The binder, an antibody Fv, covers a mixed surface on a YCII-related domain-containing protein from Emcibacteraceae: helices rich in charged side chains, an adjoining stretch of strand and nearby loops.

Target sequence: MNRYEVAIYNEAVRQAYAEGKKHPNYDKAWGDLRYLEVEAESEEDALRIVEKHHPPRHGFIIGDIMLLKEFID

Starting design: VH: EVQLVESGGGLVQPGGSLRLSCATSGFTFSNAWMSWVRQAPGKGLVWIGEVSGRSGLKNYTPSLKDQFTISRDNAKNTLYLQMNSLRAEDTAVYYCTRLPYGGSSSGDFLKMYWGQGTLVTVSS VL: DIQMTQSPSSLSASVGDRVTITCRASQDIEGFLNWYQQKPGKAPKLLIYYATSLQSGVPSRFSGSGSGTDFTFTISSLQPEDIATYYCQQYESVPLTFGQGTKLEIK

Modelled complex:
Amino acid sequence: MNRYEVAIYNEAVRQAYAEGKKHPNYDKAWGDLRYLEVEAESEEDALRIVEKHHPPRHGFIIGDIMLLKEFID
Amino acid sequence: EVQLVESGGGLVQPGGSLRLSCATSGFTFSNAWMSWVRQAPGKGLVWIGEVSGRSGLKNYTPSLKDQFTISRDNAKNTLYLQMNSLRAEDTAVYYCTRLPYGGSSSGDFLKMYWGQGTLVTVSS
Amino acid sequence: DIQMTQSPSSLSASVGDRVTITCRASQDIEGFLNWYQQKPGKAPKLLIYYATSLQSGVPSRFSGSGSGTDFTFTISSLQPEDIATYYCQQYESVPLTFGQGTKLEIK
């Protein structure tokens, strides 16, 4: 198991607030880039986990994925 | 311009197999989620399933997953549908669709696109 | 699986009429609902996404409303070119599912 940081935001929320509208189901914060921590076996597995819960059909855009390395000591 | 062009439809006997193709252009295929939808003559729309471009995640309508396999070749910008053990009720127009997708490219992130469809007829 | 029940199955109306089609989901789908128009021999065309949002290039006589489980599609003043079958589709969860369709005819 590795830990990954997955960049994500909701483009539909971003567009709604840019037009002076409000997204009825996602708050404004989803229009800003966020970072989710995910435990997964690989980068592809981390993507699948995030995609399952934040699919593009709901407006989500997944950006870069970073393997989080821990210092020993 | 986004284009989705299905091919590979035709007449097949019951029990047979067929592979449909969907040639794509006008967008970064490897980032896009793609899906298949079918429509029997005079009937409604039935979602078959989808596949992610980045992760290869697949989801299917459960009753169809044992019979149909969705795959993609990102190097050829082509989506596939493998259909096995075909029956008369599988007679339909099969549509390729592109779901909204993420990535660094600008464009129409929330737009959904449909091909024109390819007809599959399962008949003795 | 989320079942989508569309009403009516068919509808006859005159040019200029207000047309209303409803769609009910078997469970809460928030606003994740599309409305499609399909003319004979053609692929479906997206008119309304996210229950209420008009797709680019779609005439303003088309609208959608509702959230949760009950949704309404409206044509404010029916035109001859609006003869088609209309479908709702939920996209809250897989499998994505469609209503059975509403065939709209002009009297």

Heavy-chain residues carry the prefix H:, light-chain residues L:, and target residues none. Numbering runs sequentially along each chain. All structures here are computed rather than measured, as is every verdict on whether binding rises, falls or holds. Each candidate is made from, and compared with, the best design so far, called the template.

## Candidate 1

Does H:R54→T show enhanced predicted affinity over the starting template?

Result: No, greatly diminished. In CDR-H2, H:R54 lies against L47 and hydrogen-bonds to the backbone of I62 and G63. With threonine, no reliable binding arrangement emerges. Arginine can donate hydrogen bonds at the end of a long side chain, and threonine is probably too short to reach the strand.

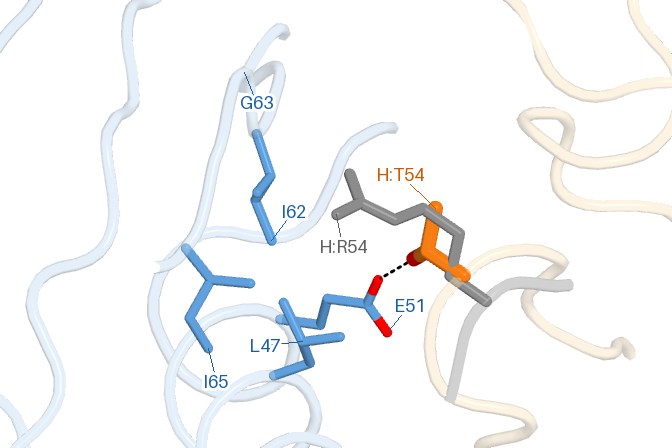
H:R54→T near L47, E51, I62, G63 and I65, with the old side chain gray, the new one orange and target residues blue. In every panel, a dashed line is a polar contact in that particular model; some don't hold up in repeat predictions, and the text doesn't count them.

## Candidate 2

Should H:W33→K count as a predicted upgrade or downgrade from the template?

Result: A large downgrade. H:W33, in CDR-H1, rests against E51 and P56, and the lysine variant cannot be placed on the target with confidence. Although lysine could in principle pair with E51, the site seems to favor a broad, flat ring.

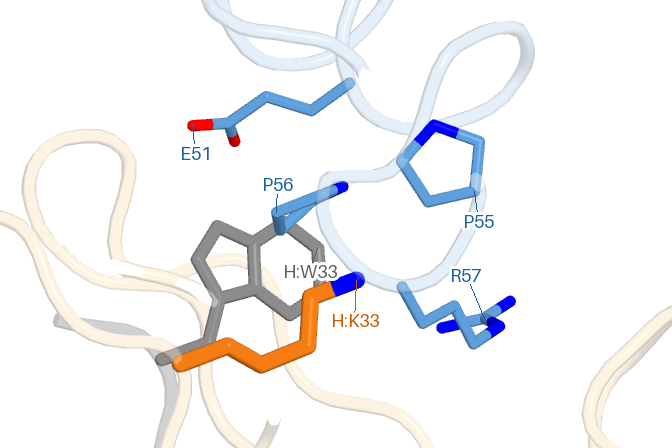
H:W33→K, laid onto the template's pose, with E51, P55, P56 and R57.

## Candidate 3

How does L:E92→L change predicted affinity for the target?

Result: It probably leaves it unchanged. This CDR-L3 position hydrogen-bonds to H58 through its own backbone, before and after the mutation. That may explain why exchanging an acid for a hydrophobic side chain matters so little. The template keeps glutamate.

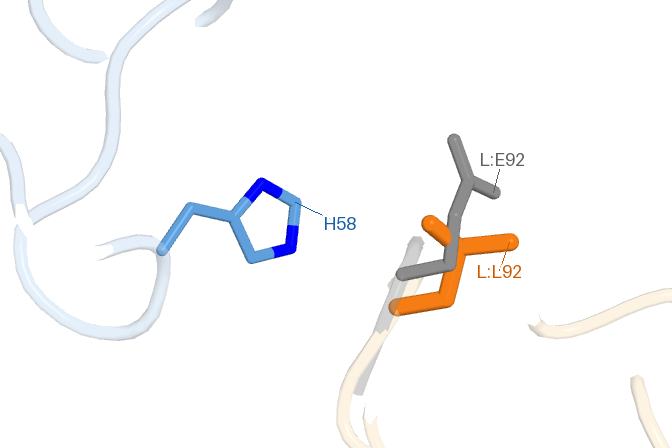
L:E92→L beside H58.

## Candidate 4

In the computational model, does L:F32→S + L:Y91→E tighten or loosen the complex?

Result: Neither; it is about the same. In CDR-L1, position L:32 trades its ring's contact with Y26 and H58 for a serine hydrogen bond to N25. In CDR-L3, L:E91 retains the tyrosine's backbone hydrogen bonds to R57 and H58 and still leans on R57. Neither ring appears indispensable, though the mutations could offset each other. The pair is not kept.

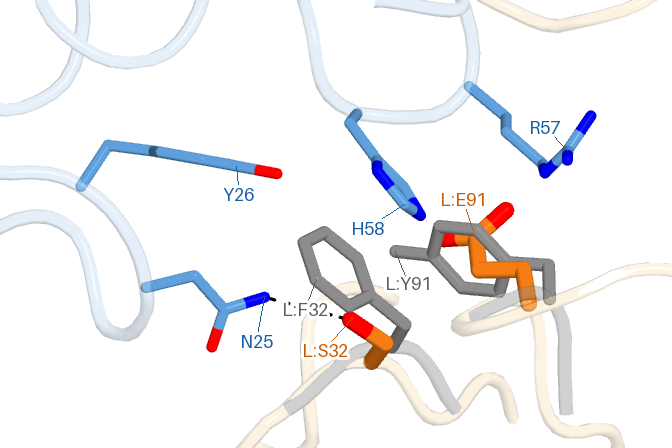
L:F32→S + L:Y91→E with N25, Y26, R57 and H58.

## Candidate 5

Is H:P100→L a predicted improvement over the template?

Result: No, it is a long step backward. H:P100, in CDR-H3, only grazes P56, yet the leucine variant has no dependable docked arrangement. So small a contact does not explain the loss. Proline may hold the loop in shape, or leucine may not fit.

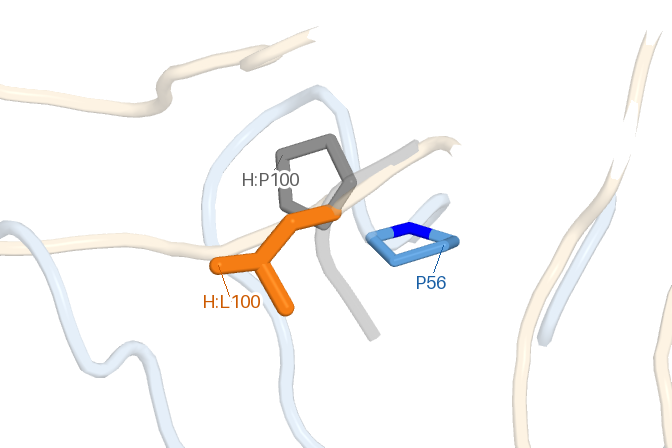
H:P100→L, laid onto the template's pose, beside P56.

## Candidate 6

Does L:Y91→Q show enhanced predicted affinity over the template?

Result: Yes, enhanced. Like tyrosine, glutamine lies against R57 and bonds to it through the binder's backbone. The bond to H58 goes, but the side-chain amide adds a hydrogen bond to the backbone of R57, a plausible source of the gain.

The surroundings shift too. H:L110 meets Q15, L:F32 meets N25, and L:Y50 gains A12 while leaving P24 and N25. H:F109 loses I61. This candidate becomes the template.

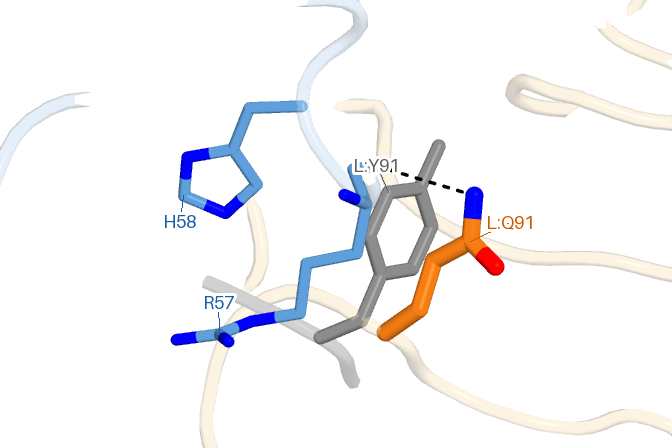
L:Y91→Q with R57 and H58.

## Candidate 7

Where does H:S55→L + L:Y49→D stand against the template in predicted binding?

Result: It is a large downgrade. H:S55, in CDR-H2, nestles against L47 and R48, hydrogen-bonding to E51 and, through its backbone, to R48. Leucine extends the contact to E44 but makes neither bond. The framework residue L:Y49 brushes Q15, whereas aspartate has no lasting contact. L:Q91 also loses its bond to the R57 backbone. The lost hydrogen bonds are a likely cause, but either mutation could be responsible.

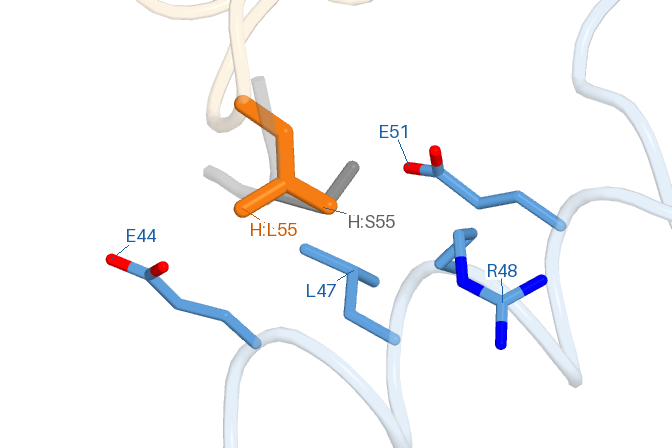
H:S55→L with E44, L47, R48 and E51.

## Candidate 8

How does L:L96→R change predicted affinity?

Result: It probably lowers it sharply. L:L96 sits in CDR-L3, just within reach of R57, and the arginine variant yields no trustworthy complex. A long, positive side chain beside the target's own arginine may bring both repulsion and crowding.

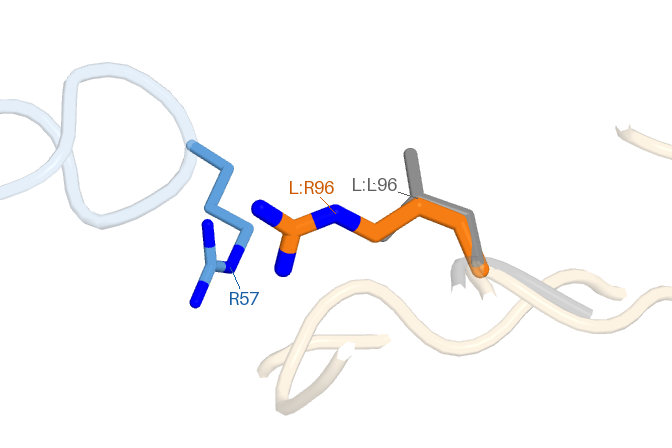
L:L96→R, laid onto the template's pose, beside R57.

## Candidate 9

Does H:F109→Y tighten or loosen the modelled complex?

Result: Neither; it is essentially unchanged. Both rings rest on E11 from CDR-H3, and the added hydroxyl finds no hydrogen-bond partner on the target. Neighboring H:L110 loses touch with Q15 at little apparent cost. Phenylalanine stays.

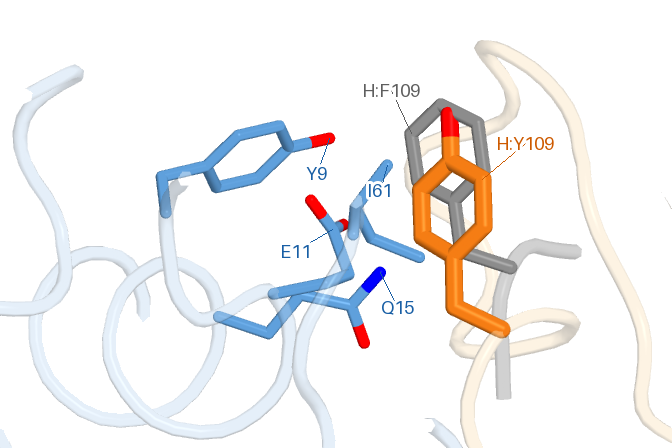
H:F109→Y with Y9, E11, Q15 and I61.

## Candidate 10

Is L:G31→T + L:V94→L a predicted improvement over the template?

Result: Yes, an improvement. In CDR-L1, glycine only skims N25, while threonine hydrogen-bonds to it and sits against P24. In CDR-L3, valine hardly reaches R57, while the longer leucine settles against it. Both seem to fill unused space at the interface, although their shares of the gain cannot be separated. Both enter the template.

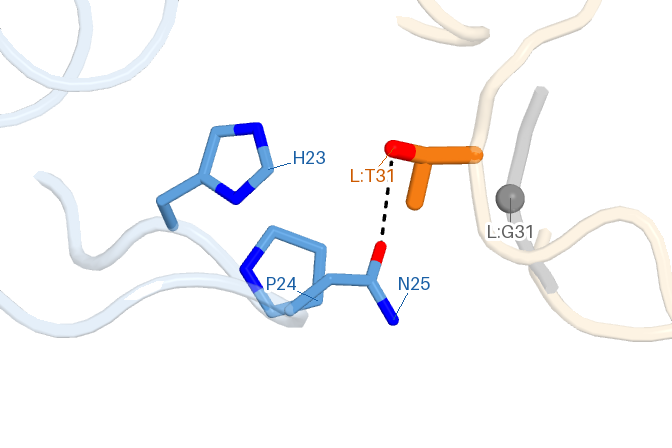
L:G31→T with H23, P24 and N25.

## Candidate 11

Does H:L57→Y show enhanced predicted affinity over the template?

Result: No, comparable. H:L57, in CDR-H2, lies across R48 and K52, whose long side chains offer nonpolar surface. Tyrosine keeps only R48. Nearby, H:S52 loses its bond to E51, and H:S55 loses its L47 contact and backbone bond to R48. The contacts do not explain why these losses cost so little. Leucine is retained.

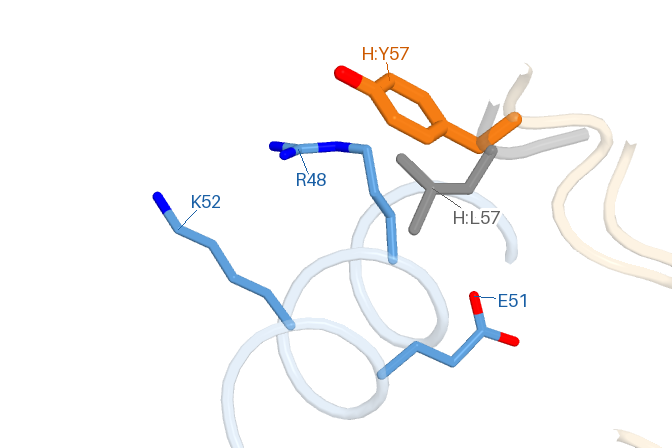
H:L57→Y with R48, E51 and K52.

## Candidate 12

Should H:L57→I + L:F32→V be considered an upgrade, a downgrade or a lateral move in the model?

Result: A large downgrade. Isoleucine keeps R48 but exchanges K52 for E51. Valine gives up Y26 and H58 and only grazes R57. H:S52 loses E51, and H:R54 abandons the backbone of I62 and G63 for a salt bridge with E43.

Both mutated positions have tolerated other residues, so neither can be singled out. The release of H:R54 from the strand may matter, in keeping with candidate 1.

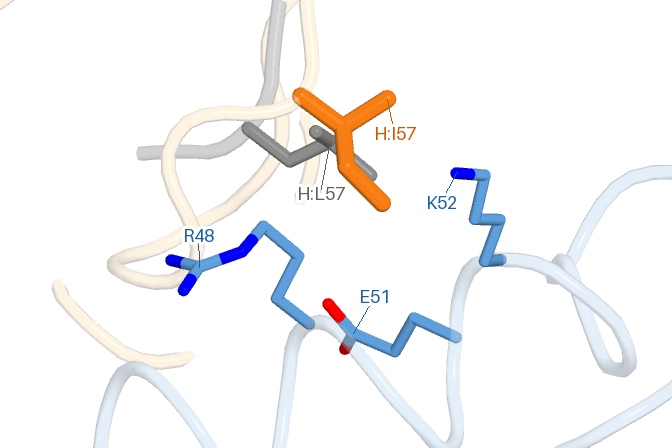
H:L57→I with R48, E51 and K52.

## Candidate 13

How does H:S55→M + L:Q91→E change predicted affinity?

Result: It probably lowers it greatly. Methionine touches E44 and L47 but lacks serine's bonds to R48 and E51. L:E91 makes backbone bonds to R57 and H58, yet no longer lies against R57 or donates a hydrogen bond to its backbone, which a charged carboxylate cannot do. CDR-H2 also rearranges: H:K58 gains a backbone bond to R48, while H:S52 loses E51 and H:R54 loses L47.

Each mutation removes polar contacts, so both may contribute. As in candidate 7, a bulky residue at H:55 accompanies a large loss.

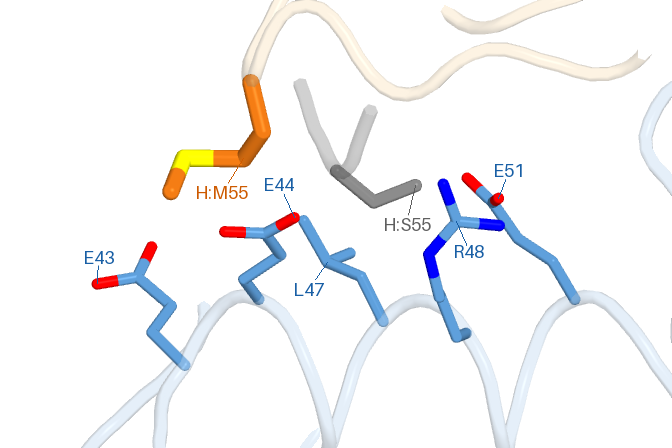
H:S55→M with E43, E44, L47, R48 and E51.

## Candidate 14

In the model, does H:F109→R tighten or loosen the complex?

Result: It loosens it considerably. In this template, phenylalanine touches both E11 and I61. Arginine keeps I61 and hydrogen-bonds to Y9, but leaves E11 rather than forming a salt bridge with it. H:L110 picks up E11, and H:Y101 loses R57. Since tyrosine is tolerated here, the position seems to prefer an aromatic ring.

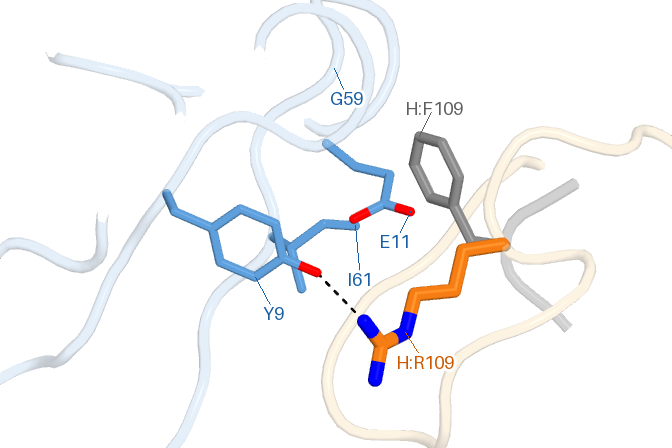
H:F109→R with Y9, E11, G59 and I61.

## Candidate 15

Is L:T31→P + L:L96→F a predicted improvement over the template?

Result: No, it is a major step backward. Proline touches H23 and P24 but loses threonine's hydrogen bond to N25. Phenylalanine presses more fully against R57 than leucine does. H:E50 gains a salt bridge with R57, but H:S52 loses E51 and H:R54 again lets go of I62 and G63. A stiffer CDR-L1 or extra bulk at L:96 could be shifting the whole Fv; the pair does not reveal which.

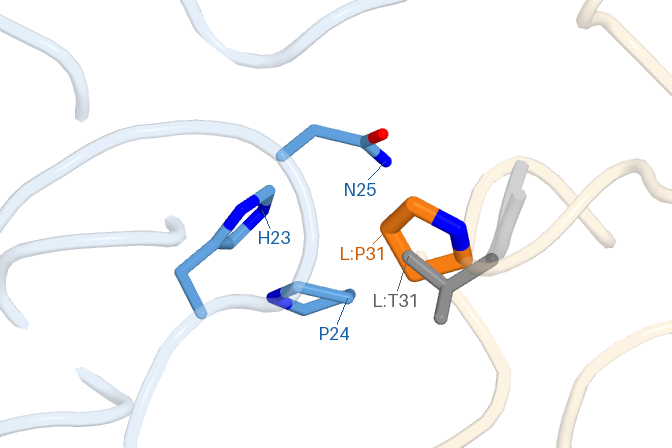
L:T31→P with H23, P24 and N25.

## What this target wants from a binder

The best design is candidate 10, which carries L:G31→T + L:Y91→Q + L:V94→L. It is predicted to bind far better than the starting design, and its modelled interface is moderately confident.

Final design: VH: EVQLVESGGGLVQPGGSLRLSCATSGFTFSNAWMSWVRQAPGKGLVWIGEVSGRSGLKNYTPSLKDQFTISRDNAKNTLYLQMNSLRAEDTAVYYCTRLPYGGSSSGDFLKMYWGQGTLVTVSS VL: DIQMTQSPSSLSASVGDRVTITCRASQDIETFLNWYQQKPGKAPKLLIYYATSLQSGVPSRFSGSGSGTDFTFTISSLQPEDIATYYCQQQESLPLTFGQGTKLEIK

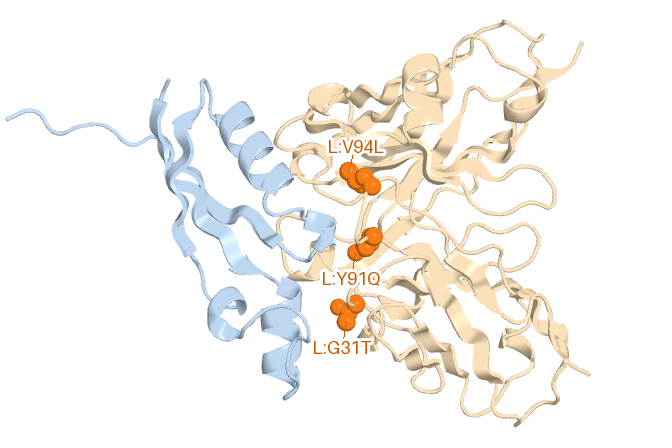
The whole final complex, with the target pale blue, the binder pale orange and the side chains that differ from the start as orange spheres.

On the heavy chain, the predictions favor a long hydrogen-bond donor at H:54 to reach the backbone of I62 and G63, tryptophan at H:33 over E51 and P56, and an aromatic ring at H:109 beside E11 and I61. They also favor keeping H:P100 and, on evidence from paired mutations, a small hydroxyl-bearing residue at H:55 next to R48 and E51.

On the light chain, they favor uncharged side chains around R57: glutamine at L:91 to bond with its backbone, and leucine at L:94 and L:96. Threonine at L:31 suits P24 and N25, though its gain is seen only together with L:L94. L:92 accepts leucine and H:57 accepts tyrosine, without predicted benefit.

The predictions argue against positive charge at H:33, H:109 or L:96, against shortening H:54 and, less certainly, against bulk at H:55. They also favor judging the whole interface, since a new contact or salt bridge may not make up for hydrogen bonds lost elsewhere.